Substitutions in a minibinder against ferric uptake regulation protein

The target is the ferric uptake regulation protein of Spirochaetales, from a family of bacterial regulators of iron uptake. Its site consists mainly of strands and loops, with some helical residues.

Target sequence: MLQKSYHTKTSDLISQFIQTKMDKGFTAAELSSFLKKNGVDVNKTTVYRNLDKMTESGKLTKHKSMVADGFVYQTAEEEQHCEEHIHFLCSKCGSVIHLSDKKTERYLKSLSKELGLQINLNLSSLNGLCQKCKNEN

The starting binder has 68 residues, including two strands and two helices: SREERRYAFRFRIGRRYVMQQFVIRGEMPEEVRELARRFARLVEEGTDDAETERLFQELLRRLNELAQ

This is the structural model for those sequences.
């Protein structure tokens, strides 16, 4: 068992984990749990150092959690998509659908003008059942 | 501080996580965070009623005010 190879395995596992969390974000605790389940038990300092390094390099964005002490991390690519569009949230399975098409944006803009509203896309969502969950009943 | 701060509201619905992001100037008020925690707990416990939906809409309204 070679300790130097664990750095490469750790980096690979971190990359693997991030790919599975691209649209839902993640916490340092969740990454630590994943690493531990995969045979890599690193301390919190190592986890935070890796996450901070990736944030500083622009690979991740870092957000304060609304509900917990600490931060939620997400890839910079997914951050860009989420910030600019209204979302549909499935109440049953939690799927997030990004309503990024120009037609949806145009309708919301038109509705806002008609009703004298200001709609903040970053703070707005549509809730309901996705096609899968709607059909499971 | 008048710095922009990035927040994420991340919670579970069933077995899956959902996340919504916000940018505000300054610190998120504790009362708004309490609303978020209350909503998240209700949804994680499987509650899906009109009061839970009203709580979510109130949370969104307050967040929109902070984003001004």

Every structure and binding outcome here is a computed prediction rather than a measurement. Each step alters the working design, the best binder so far. Residues belong to the binder unless marked as the target's.

Problem 1. What follows from valine in place of Leu60 and serine in place of Asn64, in the second helix?

Solution. Predicted binding is much weaker. Leu60 grazes target Leu123 and Ser125, and Asn64 grazes target Gln118, Asn120 and Leu123. The variant cannot be placed reliably, which such light contacts do not explain.

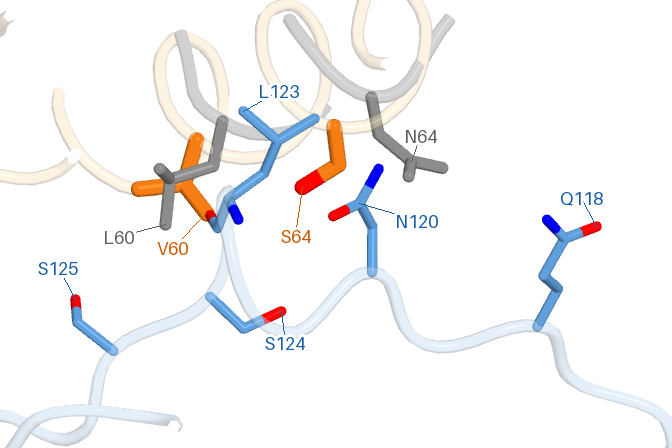
Val60 and Ser64 overlaid on the earlier pose near target Asn120, Leu123 and Ser125, with old side chains gray, new ones orange and target residues blue. Dashes in these pictures mark polar contacts in a single prediction; the text follows the consensus of the predictions, so the two can differ.

Problem 2. What does aspartate in place of Arg33 do in the first helix?

Solution. Binding becomes far less likely, by the model. Arg33 donates hydrogen bonds to the backbone of target Ser65, Met66 and Ala68. Short, negative aspartate cannot do this, which may explain why no dependable complex emerges.

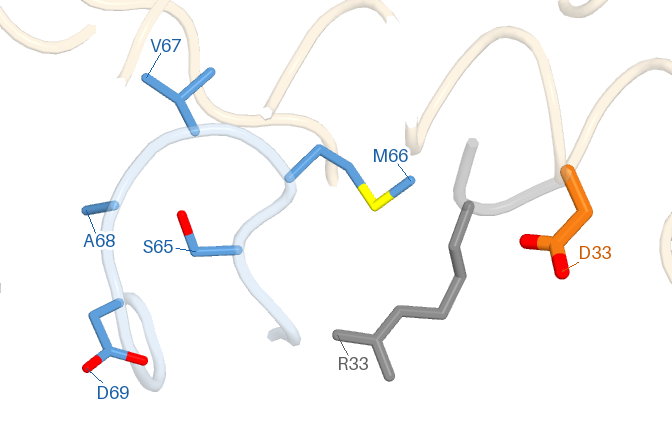
Aspartate in place of Arg33, with target Ser65 through Asp69.

Problem 3. How does valine in place of Ile13, in the first strand, fare?

Solution. Predicted binding is stronger, and Val13 enters the working design. Either residue rests against target Gly94. Tyr17 trades a hydrogen bond to target Glu30 for a backbone bond to target Asp23, while Gln20 loses its bonds to target His87 and Asn122. These mixed changes leave the gain unexplained.

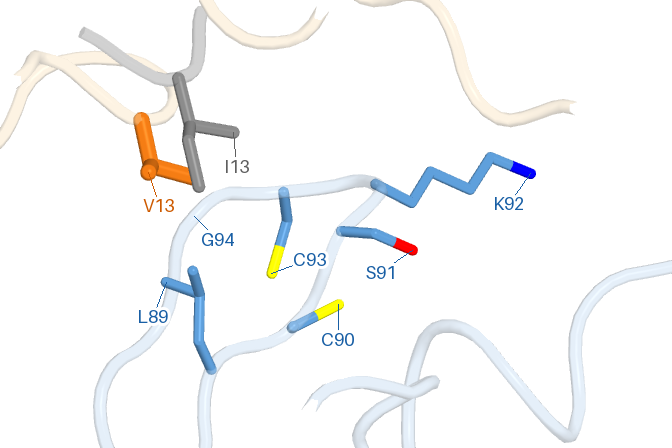
Valine in place of Ile13, with target Leu89 through Gly94.

Problem 4. What comes of arginine in place of Val23, in the second strand?

Solution. The design is more likely to bind, by the model, and Arg23 is kept. Valine has no consistent partner, whereas arginine forms salt bridges with target Glu79 and Glu83. Its reach and positive charge probably suit this acidic patch.

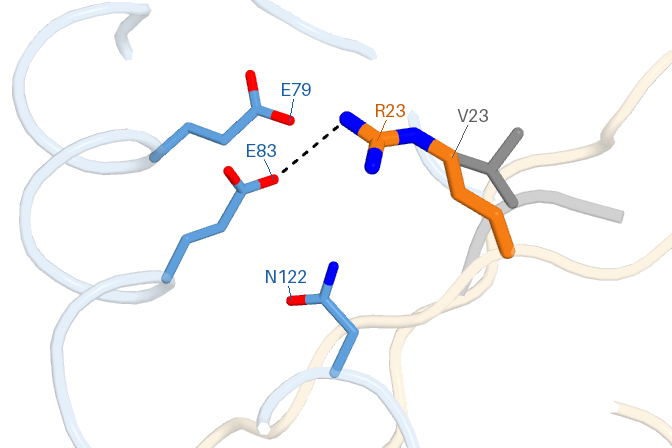
Arginine in place of Val23, with target Glu79, Glu83 and Asn122.

Problem 5. What if the strands carry arginine in place of Ala8 and glutamine in place of Arg16?

Solution. Predicted binding weakens greatly. Ala8 nestles against target His63 and Val72, while Arg16 touches target Met22 and pairs with target Asp23. The variant has no trustworthy placement. Crowding at position 8 or the missing salt bridge could be responsible.

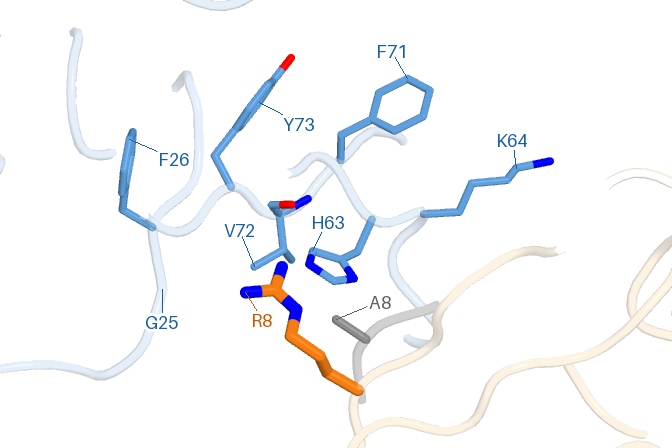
Arginine in place of Ala8, overlaid on the earlier pose near target His63, Lys64 and Val72.

Problem 6. How do glutamate in place of Arg6, in the first strand, and leucine in place of Phe56, in the second helix, fare?

Solution. Predicted binding is weaker. Position 6 keeps its backbone bond to target Lys64 but loses contact with target His63, and its salt bridge to target Glu79 becomes a meeting of like charges. Phe56 lies against target Asn127, whereas leucine only brushes target His98. Repulsion is a plausible cause, though neither substitution is isolated.

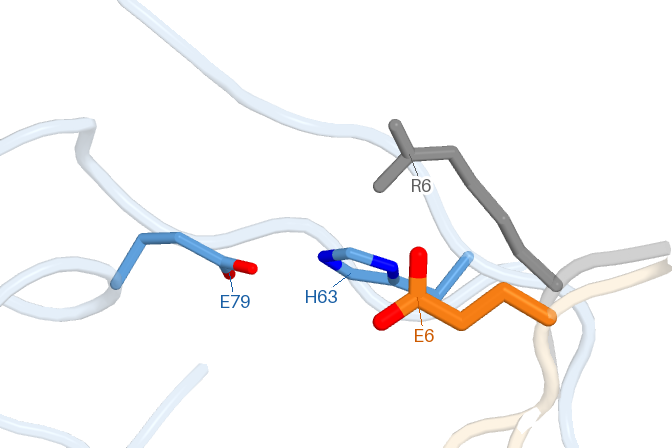
Glutamate in place of Arg6 near target His63 and Glu79, with the old binder overlaid on the new pose.

Problem 7. What follows from leucine in place of Phe22, in the second strand, and histidine in place of Arg37, in the first helix?

Solution. The model makes binding much less likely. Phe22 contacts target Met66 and Leu123, and Arg37 lies along target Val67. Either substitution might disturb this nonpolar packing, but the variant's position is too uncertain to tell.

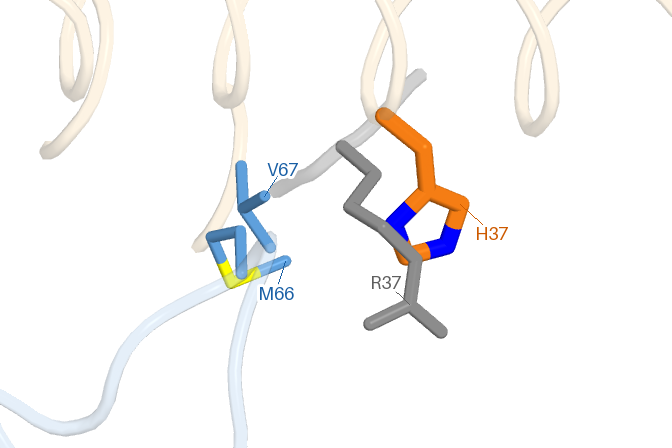
Histidine in place of Arg37, with target Met66 and Val67.

Problem 8. What does tyrosine in place of Leu60 do?

Solution. Predicted binding is far weaker. Leu60 only skims target Ser125, yet the variant yields no reliable complex. Taken with the first step, this hints that leucine's shape supports the binder's own fold.

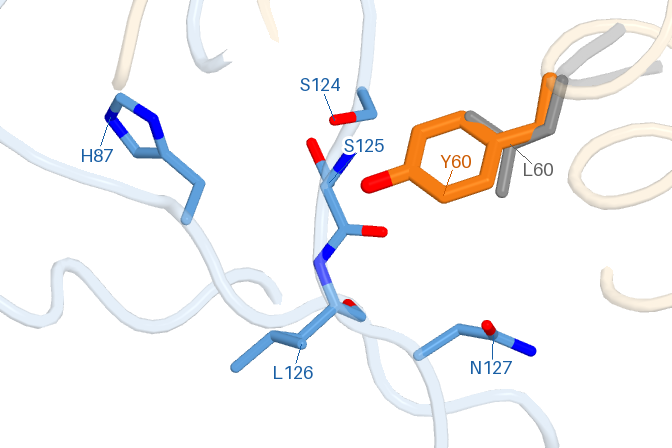
Tyrosine in place of Leu60, overlaid on the earlier pose near target His87 and Ser125.

Problem 9. What comes of lysine in place of Arg10, in the first strand?

Solution. This variant is far less likely to bind, by the model. Arg10 hydrogen bonds to the backbone of target Lys24 and Gly25, forms a salt bridge with target Glu30 and touches target Val72. Lysine gives no dependable arrangement, suggesting that charge alone is insufficient.

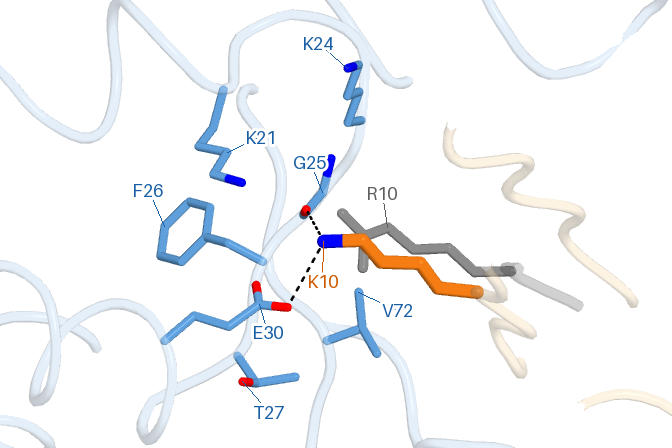
Lysine in place of Arg10, with target Lys24, Gly25, Glu30 and Val72.

Problem 10. What if the second helix carries valine in place of Leu59 and threonine in place of Leu63?

Solution. Predicted binding strengthens, and both join the working design. Each position still grazes target Met66, and position 63 leaves target Leu123. Elsewhere, Tyr17 gains a backbone bond with target Lys24, Met19 reaches target His63, and Ala40 meets target Val67. Together, the smaller side chains may let the binder settle closer.

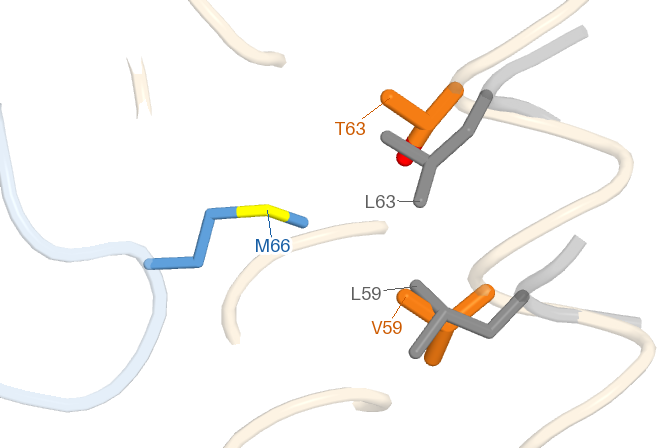
Val59 and Thr63 near target Met66, with the old binder overlaid on the new pose.

Problem 11. How does arginine in place of Ala8 fare alone?

Solution. Predicted binding is much weaker. Ala8 fits against target His63 and Val72 while its backbone pairs with target Lys64 and Met66. With arginine, the binder cannot be placed confidently. Such close strand pairing probably leaves little room for a large side chain.

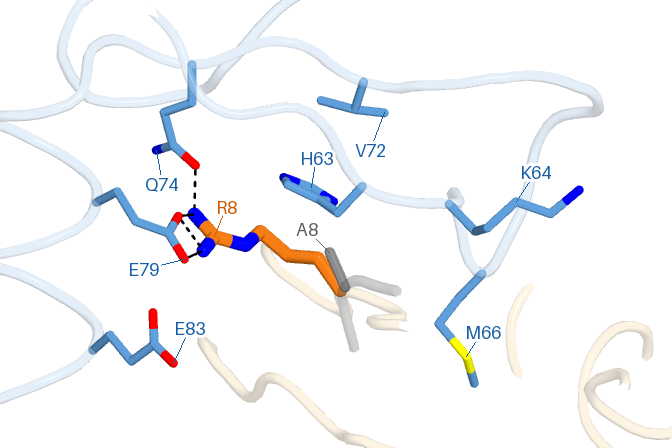
Arginine in place of Ala8, with target His63, Lys64, Met66 and Val72.

Problem 12. What does leucine in place of Tyr7 do in the first strand?

Solution. By the model, binding is much less likely. Tyr7 lies against target Lys64 and Met66, and the variant's placement is uncertain. A broad ring may cover those long side chains better than branched leucine can.

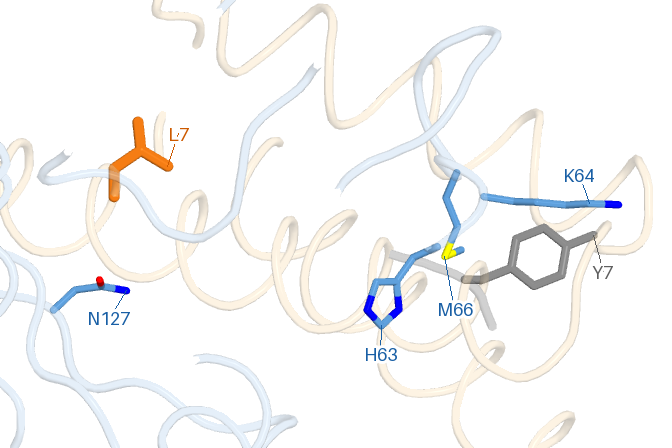
Leucine in place of Tyr7, overlaid on the earlier pose near target Lys64 and Met66.

Problem 13. What does lysine in place of Arg10 do in the current working design?

Solution. Predicted binding is again far weaker. Lysine retains the bonds to target Glu30 and Gly25 but loses target Lys24 and Val72. Tyr17 also loses its backbone bonds to target Asp23 and Lys24, and Met19 leaves target His63. Arginine's flat head, with several hydrogen bond donors, probably organizes this region.

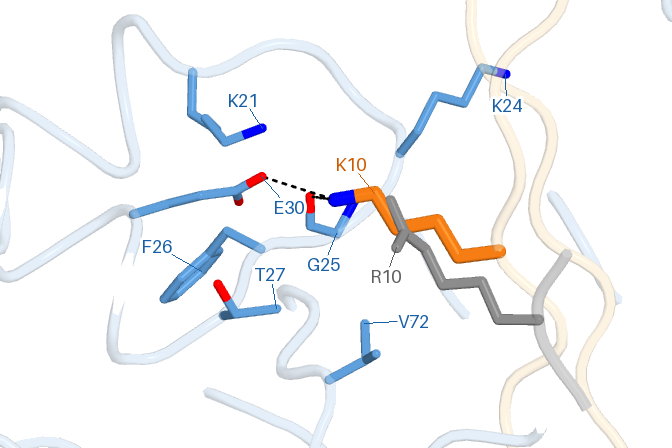
Lysine in place of Arg10, with target Lys24, Gly25, Glu30 and Val72.

Problem 14. What follows from isoleucine in place of Arg37?

Solution. Predicted binding is essentially unchanged, so Arg37 stays. Both residues rest on target Val67, and Val13 gains contact with target Ser91. Arginine's hydrocarbon stem seems to matter more here than its charge.

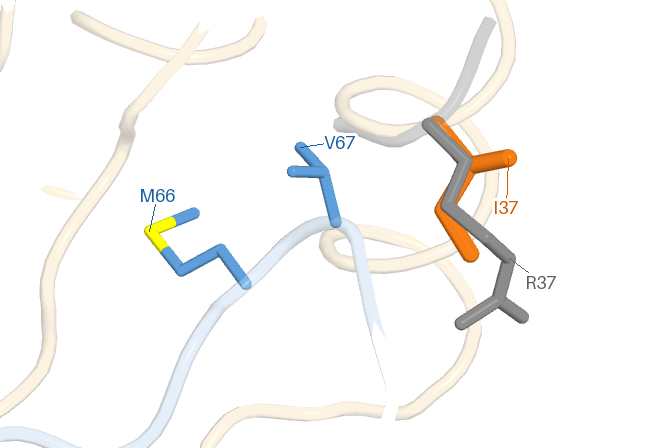
Isoleucine in place of Arg37, with target Met66 and Val67.

Problem 15. What comes of tyrosine in place of Arg37?

Solution. The design is much less likely to bind, by the model. Tyrosine loses the contact with target Val67, the binder shifts, and Tyr17 parts from target Asp23 and Lys24. A ring may fit poorly where an aliphatic chain serves, consistent with the earlier histidine variant.

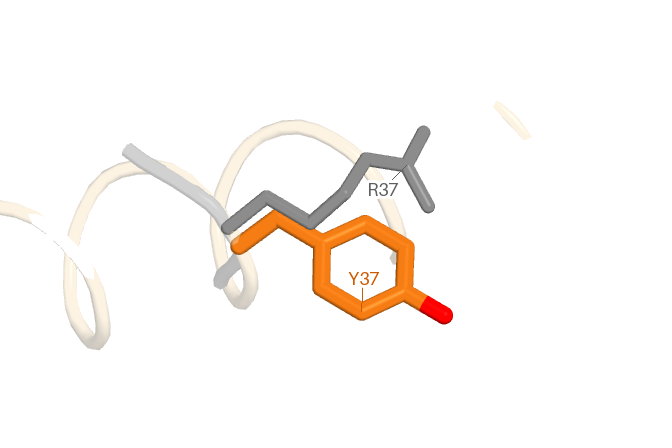
Tyrosine in place of Arg37, with the old binder overlaid on the new pose.

Problem 16. How does tyrosine in place of Arg6 fare?

Solution. Predicted binding weakens. Both residues touch target His63 and pair with the backbone of target Lys64. Gln21 gains a hydrogen bond to target His63, but Ala8 and Met19 lose contact with it, and Tyr17 loses its bond to target Lys24. The ring may unsettle the surrounding packing.

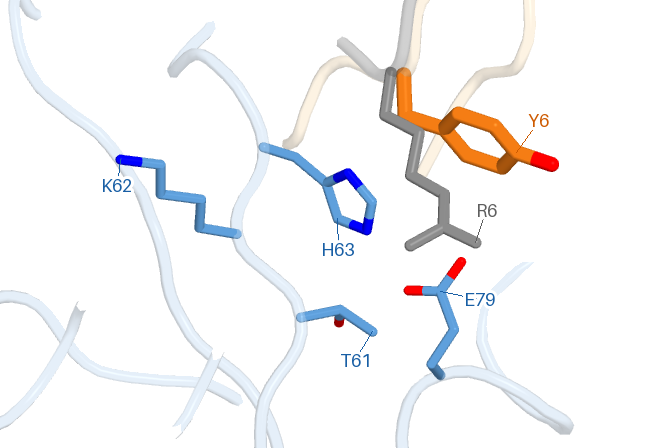
Tyrosine in place of Arg6, with target Thr61, Lys62, His63 and Glu79.

Problem 17. What follows from leucine in place of Met28, in a loop, and leucine in place of Thr63?

Solution. Binding is less likely, by the model. Position 28 keeps its contact with target Met66, and Leu63 presses against target Met66 and Leu123. However, hydrogen bonds from Tyr17 to target Lys24 and from Arg33 to target Ala68 disappear. Their loss may outweigh the added packing, though neither substitution can be singled out.

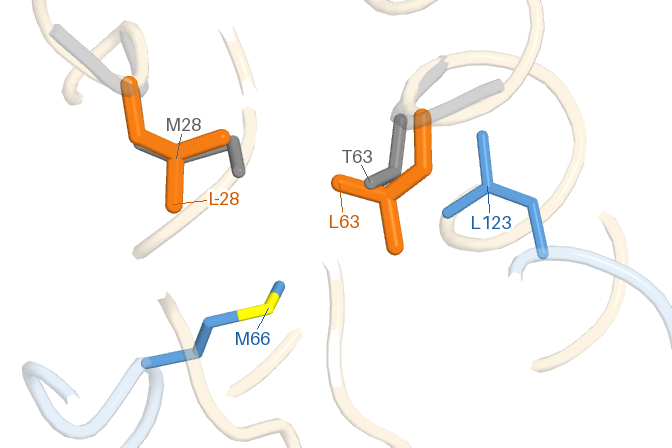
Leu28 and Leu63 near target Met66 and Leu123, with the old binder overlaid on the new pose.

Problem 18. What does tryptophan in place of Arg15 do in the loop between the strands?

Solution. Predicted binding is much weaker. Arg15 merely brushes target Asp23, yet the variant gives no reliable complex. The contacts do not explain so large a loss.

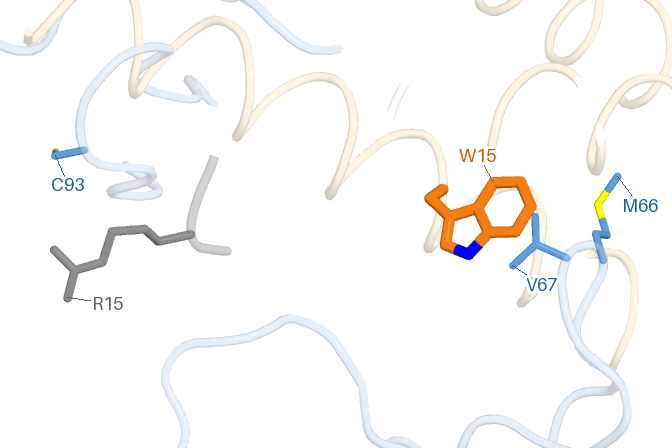
Tryptophan in place of Arg15, overlaid on the earlier pose with target Met66, Val67 and Cys93.

The best design comes from step 10 and carries Val13, Arg23, Val59 and Thr63. Its interface is confidently modelled, and its predicted binding is far stronger than the starting binder's.

Final sequence: SREERRYAFRFRVGRRYVMQQFRIRGEMPEEVRELARRFARLVEEGTDDAETERLFQEVLRRTNELAQ

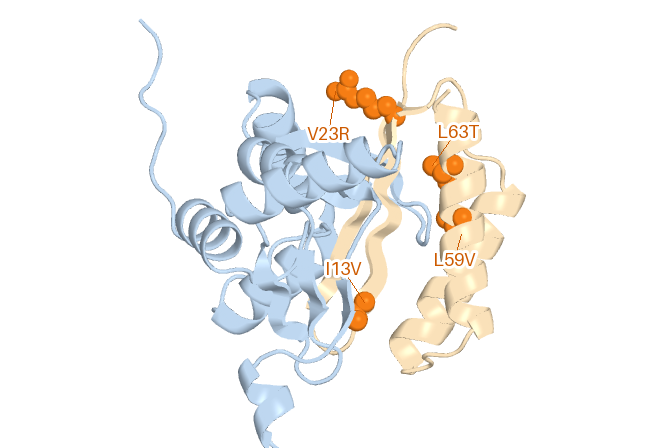
The final complex, with the target pale blue, the binder pale orange and the substituted side chains as orange spheres.

The predictions favor a first strand paired with the backbone of target Lys64 and Met66, with arginine at 6, an aromatic ring at 7, a small residue at 8 and arginine at 10. Backbone bonds from Tyr17 to target Asp23 and Lys24 accompany gains. Arginine at 23 is favored near the acidic patch, although its salt bridges do not persist in the final model.

Around target Met66 and Val67, the predictions favor nonpolar contact from Phe22, Met28 and an aliphatic chain at 37, hydrogen bonds from Arg33, and the smaller pair at 59 and 63. They disfavor bulk at 8, lysine at 10, aspartate at 33, probably negative charge at 6, and the aromatic replacements tried at 6, 15, 37 and 60.